Designing a minibinder against a DUF6194 domain-containing protein

The target is a DUF6194 domain-containing protein, or possibly one domain of it. Its binding site consists mostly of loops, with contributions from strands and helices.

Target sequence: MSMEQIIATVRGFDGALVFVPEPGDGFPEIAWGDAFFYYAPDGGMPQNVQPYGTIVTKDCPDDATSDLDPPGRRRVNIHVDRPTFRELTGEDPHGVGRPHDHAAADRVMPHPVYGALGWVSVVNPGDRTTDTVMRLLLDAHNAARRRYERRHGPARPEGDDCRYSR

Starting minibinder, 88 residues: GYNVDFDEVYGAVWIVYFLHAYGPYLDEKQLEEIKQMAINAYKVLKKAIKELENDEEYKAAVKVFKRDAKIAGKLLKEYFGIDVKDLN

Co-folded model of the target and the binder:
């Protein structure tokens, strides 16, 4: 499953905002080619709110165990609830501590740093994980929508006024 | 206590991650825009640690919050000259 296919899927979710920094966006070069997924029905980048999913394409100084610097490697990170985390990994997020090969492709595992906070990761989703990744992204989107609605009330339906919802 | 707003805490973790990963590449205007958010993120993490430090169920999460609070303190000093001892 390509990064473009994942992004296209998320863009189809009602109220989703996909931010992909590119040259000229005022974001630094290290951020180019990554993706950040938000529920943002008003179309504006949320302040002080985590994305519900990300795609990272480069190793970071304190998050480098997935070996992402070689071309074509990327890691999809998805925030999931505690029961789902246990189902996928066999571990409780609050008891995460088993060693993992974080560079292994096409396997769902705890995020190398943020597993204890309910993040799972998949390097280069393929035949084993594509359907799971798509389901988890929709679930994470719906969870983000519920958090938004607790703070703001239900969002207006898409197309109520296109100029303000994008 | 367990009076922790996890949405707020996860937002704080995200701000610390963003500054940590992208900070070396931000210009002065971009750094200034994130400064207050970074200060607030540190305070949110410290509060969450205090509220959860005695709860065995959140032991692994508290380890991550402590990691990110330490990183936030270093970044606040590095980019803004702020010593976290002066924030309380």
């Amino acid at each position: 499953m390509s990064m473009e296919q994942i992004i296209a899927t998320v863009r189809g979710f009602d109220g989703a905002l996909v931010f992909v920094p590119e040259p000229g966006d005022g974001f630094p070069e290290i951020a180019w080619g990554d993706a950040f997924f938000y529920y943002a029905p008003d179309g504006g980048m949320p302040q002080n709110v985590q994305p519900y999913g990300t795609i990272v394409t480069k190793d970071c100084p304190d998050d480098a165990t997935s070996d992402l610097d070689p071309p074509g490697r990327r890691r999809v990170n998805i925030h999931v609830d505690r029961p789902t985390f246990r189902e996928l990994t066999g571990e409780d997020p609050h008891g995460v501590g088993r060693p993992h090969d974080h560079a292994a492709a096409d396997r769902v595992m705890p995020h190398p740093v943020y597993g204890a906070l309910g993040w799972v990761s998949v390097v280069n989703p393929g035949d084993r994980t594509t359907d799971t990744v798509m389901r988890l992204l929709l679930d994470a989107h719906n969870a983000a929508r519920r958090r938004y609605e607790r703070r703001h009330g239900p969002a207006r339906p898409e197309g109520d006024d296109c100029r303000y919802s994008r | 206590g367990y009076n922790v707003d996890f949405d707020e805490v996860y937002g704080a973790v995200w701000i610390v991650y963003f500054l940590h990963a992208y900070g070396p590449y931000l210009d002065e205007k971009q750094l200034e825009e994130i400064k207050q958010m970074a200060i607030n993120a540190y305070k949110v993490l410290k509060k969450a640690i205090k509220e959860l430090e005695n709860d065995e169920e959140y032991k692994a999460a508290v380890k991550v919050f402590k990691r990110d609070a330490k990183i936030a303190g270093k970044l606040l000093k590095e980019y803004f000259g702020i010593d976290v001892k002066d924030l309380n």

At the start, the binder's first helix lays Val13 against target Tyr114 and Leu117, Trp14 against target Phe36, Gln50 and Pro51, and Tyr22 and Tyr25 around target Pro28. Its third helix also meets target Tyr114 and Leu117.

All structures here are computer models, and their binding effects are predicted rather than measured. Each mutant is compared with the parent, the best design so far, and every mutation is in the binder.

How does tryptophan in place of Phe6 change affinity for the target?

Prediction: It probably leaves it about the same. Neither ring makes a steady target contact from this position in the first helix, so the larger one seems to have nothing to add. The starting design remains the parent.

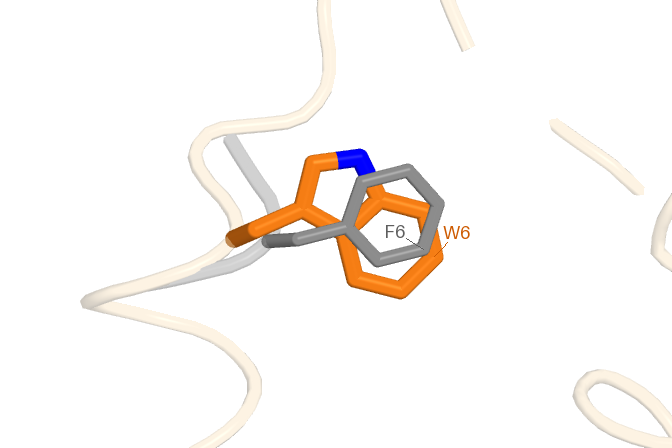
Tryptophan (orange) in place of Phe6 (gray), with no target residue, blue in other close-ups, near enough to draw. In every panel, a dashed line is a polar contact in that particular model; only those that persist from model to model count as bonds in the text.

Does glutamate in place of Val64 weaken the interaction?

Prediction: Yes, severely. Val64, in the third helix, rests against target Tyr114 and Leu117, whereas the mutant cannot be placed reliably on the target. Burying a charge against these largely nonpolar side chains is probably costly. Valine stays.

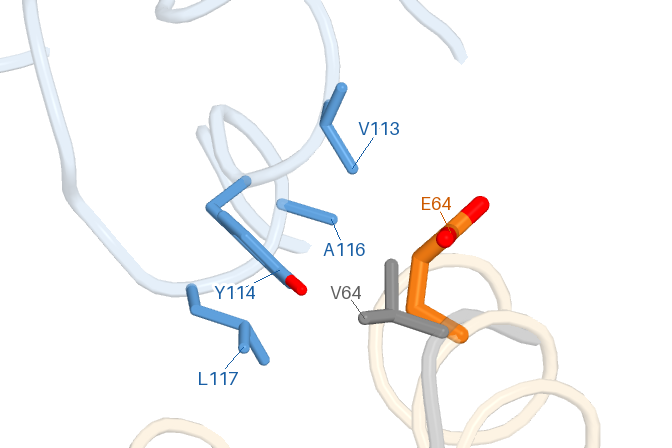
Glutamate in place of Val64, with target Val113, Tyr114, Ala116 and Leu117.

What verdict describes the binding consequence of tyrosine in place of Asp68?

Prediction: Decline. Both residues touch target Tyr114 from the third helix and hydrogen-bond to it, so the contacts do not explain the loss. A compact, charged carboxylate may simply be the better partner. Aspartate is retained.

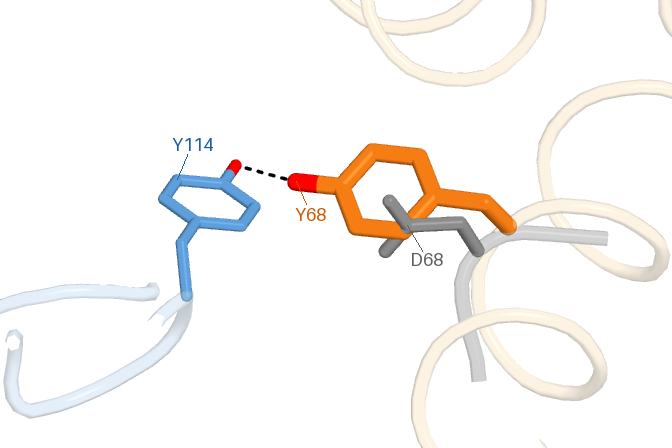
Tyrosine in place of Asp68, with target Tyr114.

How does affinity change with tyrosine in place of Val13, tyrosine in place of Glu57 and asparagine in place of Arg67?

Prediction: It probably falls sharply. In the parent, Val13 sits against target Tyr114 and Leu117. The loop residue Glu57 forms a salt bridge with target Arg82 and a backbone hydrogen bond to target His94, while Arg67 bonds to the backbone of target Asp62 and touches target Val113. The mutant has no trustworthy bound arrangement. Crowding at position 13 is plausible, but no mutation can be blamed alone, and none is kept.

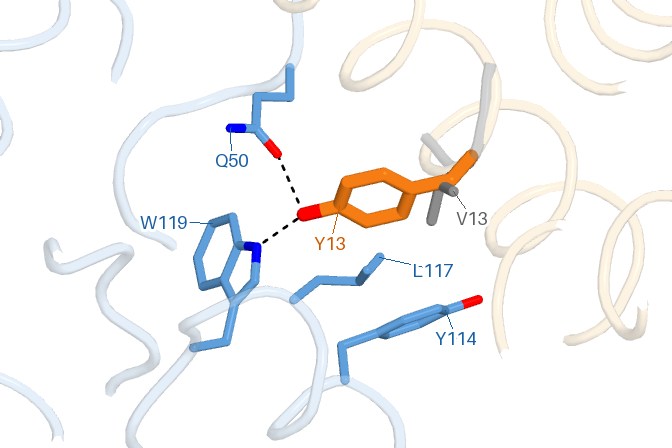
Tyrosine in place of Val13, with target Gln50, Tyr114, Leu117 and Trp119.

Does aspartate in place of Tyr10 weaken the interaction?

Prediction: No, it is essentially unaffected. Tyr10, in the first helix, lies against target Gln50, His79 and Leu117, and the shorter aspartate keeps only Gln50. The ring's wider reach apparently contributes little overall. The parent is unchanged.

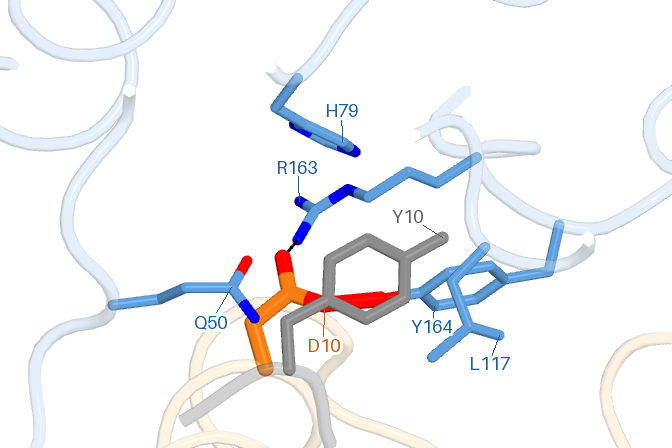
Aspartate in place of Tyr10, with target Gln50, His79, Leu117, Arg163 and Tyr164.

What happens to binding with methionine in place of Gly11, arginine in place of Met37 and glutamate in place of Val64?

Prediction: Decline, and a steep one. Gly11 originally grazes target Asn48, Val49 and Gln50, Met37 brushes target Asn48, and Val64 leans on target Tyr114 and Leu117. No dependable complex emerges for the mutant. Glutamate at 64 was very damaging alone and could account for this, leaving the other mutations hard to judge. All are dropped.

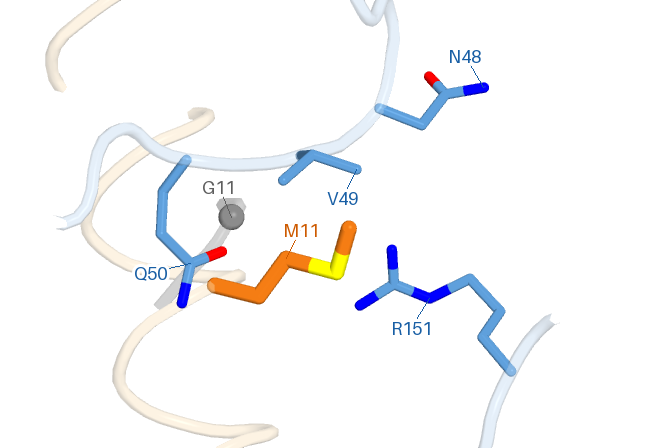
Methionine in place of Gly11, with target Asn48, Val49, Gln50 and Arg151.

How does glutamate in place of Lys29 change affinity?

Prediction: Probably very little. Neither residue holds a contact with the target from this spot in the second helix, which may be why reversing the charge is tolerated. The parent keeps lysine.

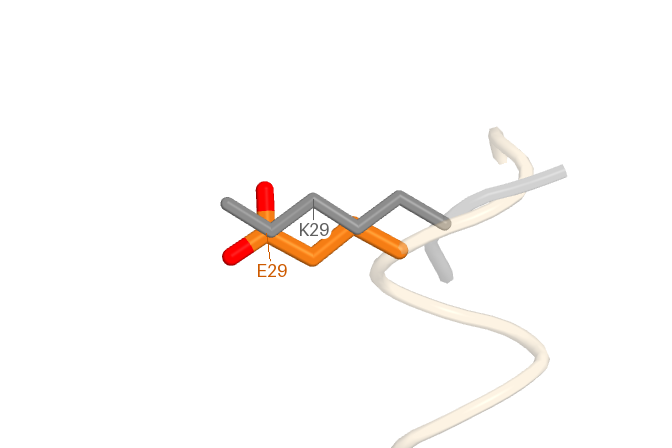
Glutamate in place of Lys29, with no target residue close enough to draw.

Do asparagine in place of Phe18, tyrosine in place of Phe65 and methionine in place of Arg67 weaken the interaction?

Prediction: Yes, greatly. Position 18 loses its hold on target Phe27, although position 65 still meets target Leu117. Met67 only skims target Val113 and Tyr114, and lacks arginine's hydrogen bond to the backbone of target Asp62. Elsewhere, binder Leu26 leaves target Pro28, and binder Asp68 loses its bond to target Tyr114. These scattered losses may add up, but their shares cannot be separated. The parent stands.

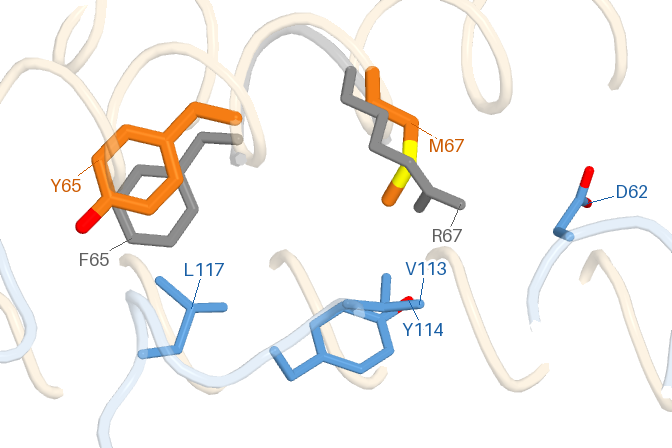
Methionine in place of Arg67 and tyrosine in place of Phe65, with target Asp62, Val113, Tyr114 and Leu117.

Which word sums up the effect on binding of tyrosine in place of Leu26?

Prediction: None. This residue lies in the loop after the first helix, and both side chains rest on target Pro28. The ring seems to do much the same job as leucine, and it is not adopted.

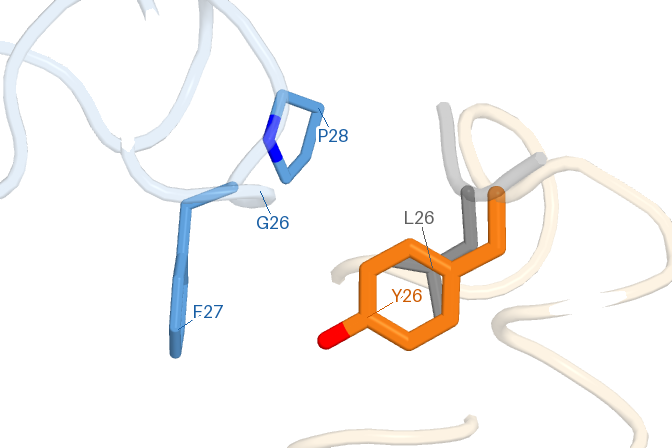
Tyrosine in place of Leu26, with target Gly26, Phe27 and Pro28.

How does threonine in place of Tyr22 change affinity?

Prediction: It probably stays about level. Tyr22, late in the first helix, touches target Pro28, Ile30 and Ala31 and hydrogen-bonds to target Asp34. Threonine gives up that bond and settles against target Phe27 and Pro28. The altered packing may offset the loss, but the parent keeps tyrosine.

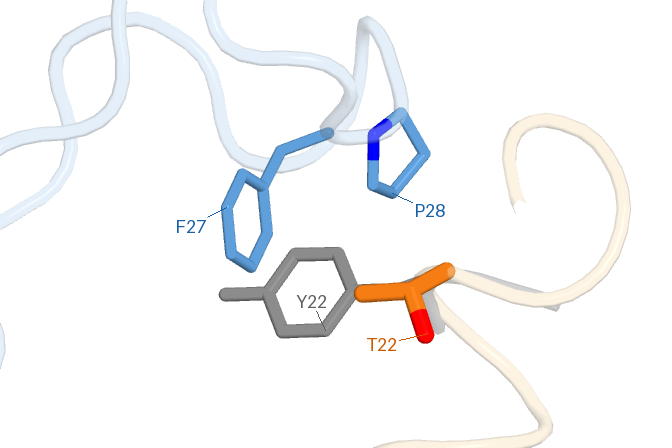
Threonine in place of Tyr22, with the old binder overlaid on the new pose beside target Phe27 and Pro28.

Does methionine in place of Leu26 weaken the interaction?

Prediction: No, the interaction tightens. Methionine touches target Pro28 more lightly than leucine does, so the contacts offer no clear reason for the gain. Perhaps a flexible, unbranched chain suits this loop better than leucine or tyrosine. This mutant becomes the parent.

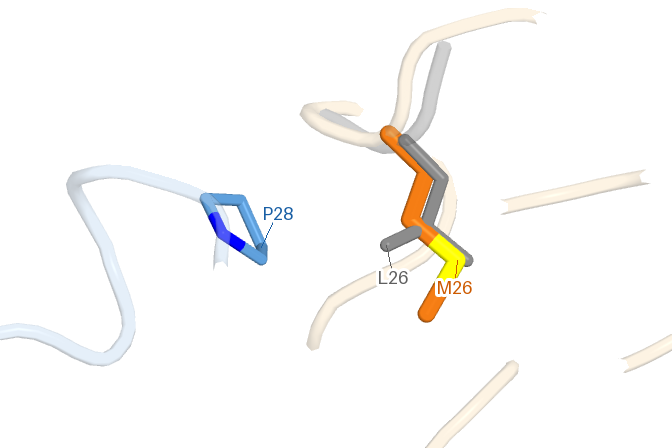
Methionine in place of Leu26, with target Pro28.

What verdict describes the binding consequence of phenylalanine in place of Trp14?

Prediction: Improvement. Both rings reach from the first helix to target Phe36, Gln50 and Pro51. Since the partners are the same, the smaller ring presumably fits among them more comfortably. Phe14 joins Met26 in the parent.

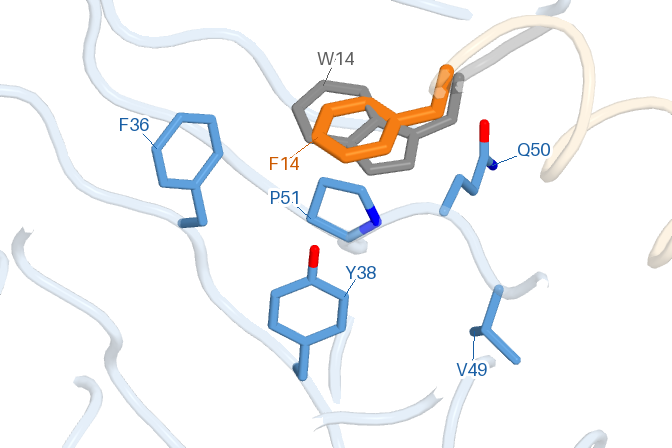
Phenylalanine in place of Trp14, with target Phe36, Tyr38, Val49, Gln50 and Pro51.

How does affinity change with aspartate in place of Tyr10, tryptophan in place of Tyr17 and leucine in place of Phe18?

Prediction: It probably rises. Along the first helix, Asp10 gives up target His79 and Leu117 but makes a backbone hydrogen bond to target Gln50, a salt bridge with target Arg163 and a hydrogen bond to target Tyr164. Position 17 moves from target Tyr114 to target Phe36, Val56 and Cys60, a nonpolar patch suited to a broad ring. Leu18 retains only a glancing contact with target Phe27.

Binder Phe6 now engages target Arg163 and Tyr164, while the salt bridges from binder Asp7 to target Arg147 and binder Glu57 to target Arg82 disappear. Aspartate at 10 was neutral alone in an earlier parent, so the gain may come from its companions or from the combination. All three mutations are carried forward.

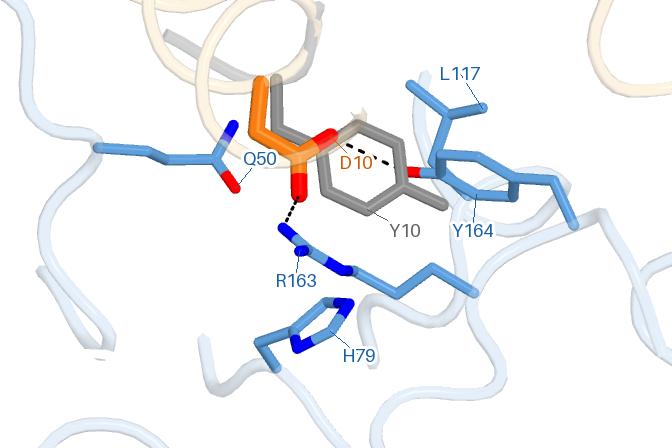
Aspartate in place of Tyr10, with target Gln50, His79, Leu117, Arg163 and Tyr164.

Does isoleucine in place of Phe14 weaken the interaction?

Prediction: Yes, by a wide margin. Isoleucine still meets target Gln50 and Pro51 but misses target Phe36. Binder Phe6 also loses its backbone bond to target Arg163, and binder His20 and Ala21 part from target Pro61 and Cys60, respectively. Tryptophan and phenylalanine both reach target Phe36, suggesting that an aromatic ring here helps seat the whole helix. Phenylalanine stays.

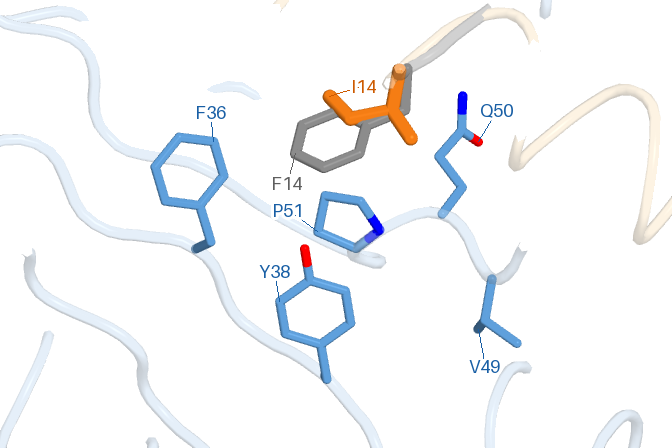
Isoleucine in place of Phe14, with target Phe36, Tyr38, Val49, Gln50 and Pro51.

What effect does leucine in place of Asp7 have on binding?

Prediction: None. Asp7, early in the first helix, forms salt bridges with target Arg151 and Arg163, whereas leucine lies against target Arg147 and Arg151. Binder Phe6 loses target Arg163 and binder Ala61 loses target Tyr164, but binder Arg67 regains its bond to the backbone of target Asp62. The changes may roughly cancel, and aspartate remains.

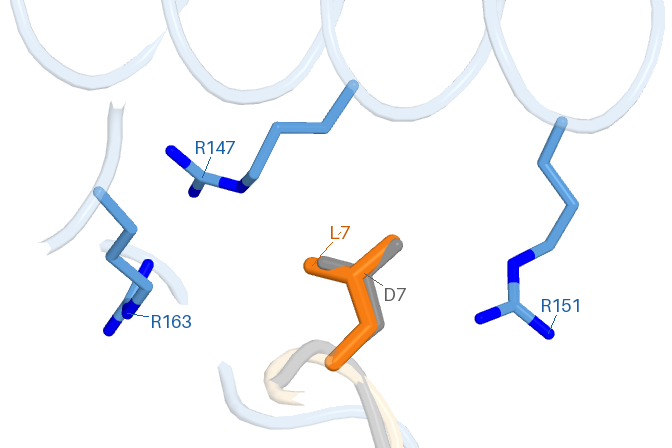
Leucine in place of Asp7, with target Arg147, Arg151 and Arg163.

How does asparagine in place of Met37 change affinity?

Prediction: It probably makes little difference. From the second helix, methionine rests against target Asn48, while asparagine hydrogen-bonds to it. The exchange appears about even, so the parent is kept.

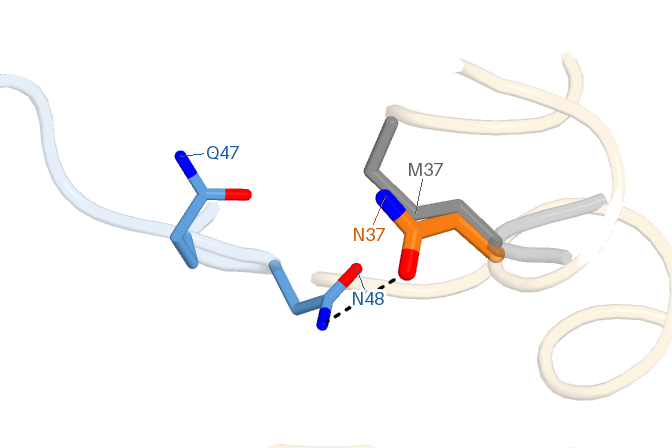
Asparagine in place of Met37, with target Gln47 and Asn48.

The best design overall carries Asp10, Phe14, Trp17, Leu18 and Met26. It is predicted to bind far better than the starting design, and its interface is modelled with confidence.

Final sequence: GYNVDFDEVDGAVFIVWLLHAYGPYMDEKQLEEIKQMAINAYKVLKKAIKELENDEEYKAAVKVFKRDAKIAGKLLKEYFGIDVKDLN

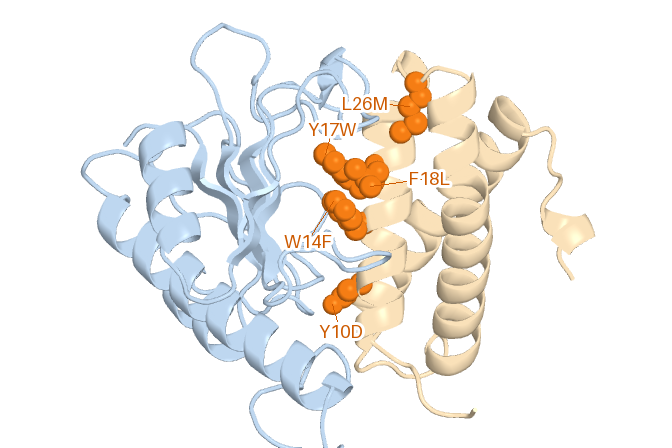
The whole final complex, with the target pale blue, the binder pale orange and the side chains that differ from the start as orange spheres.

The predictions favor a first helix that presents aromatic rings to the surface around target Phe36. At binder position 14, phenylalanine is preferred to tryptophan and strongly preferred to isoleucine. Trp17, reaching target Val56 and Cys60, and Asp10, pairing with target Arg163 and Tyr164, are favored as a set with Leu18. Against target Tyr114 and Leu117, the favored design keeps compact, nonpolar Val13 and Val64, with Phe65 alongside and Asp68 supplying a hydrogen bond. Near target Pro28, methionine is the best residue tried at binder position 26.

Binder positions 6, 7, 22, 29 and 37 tolerate the substitutions tried, though position 6 was tested before it joined the interface. The predictions argue against glutamate at 64, tyrosine at 68 and loss of the ring at 14. They also suggest caution at 13, 57, 65 and 67, which were changed only in combinations that fared much worse.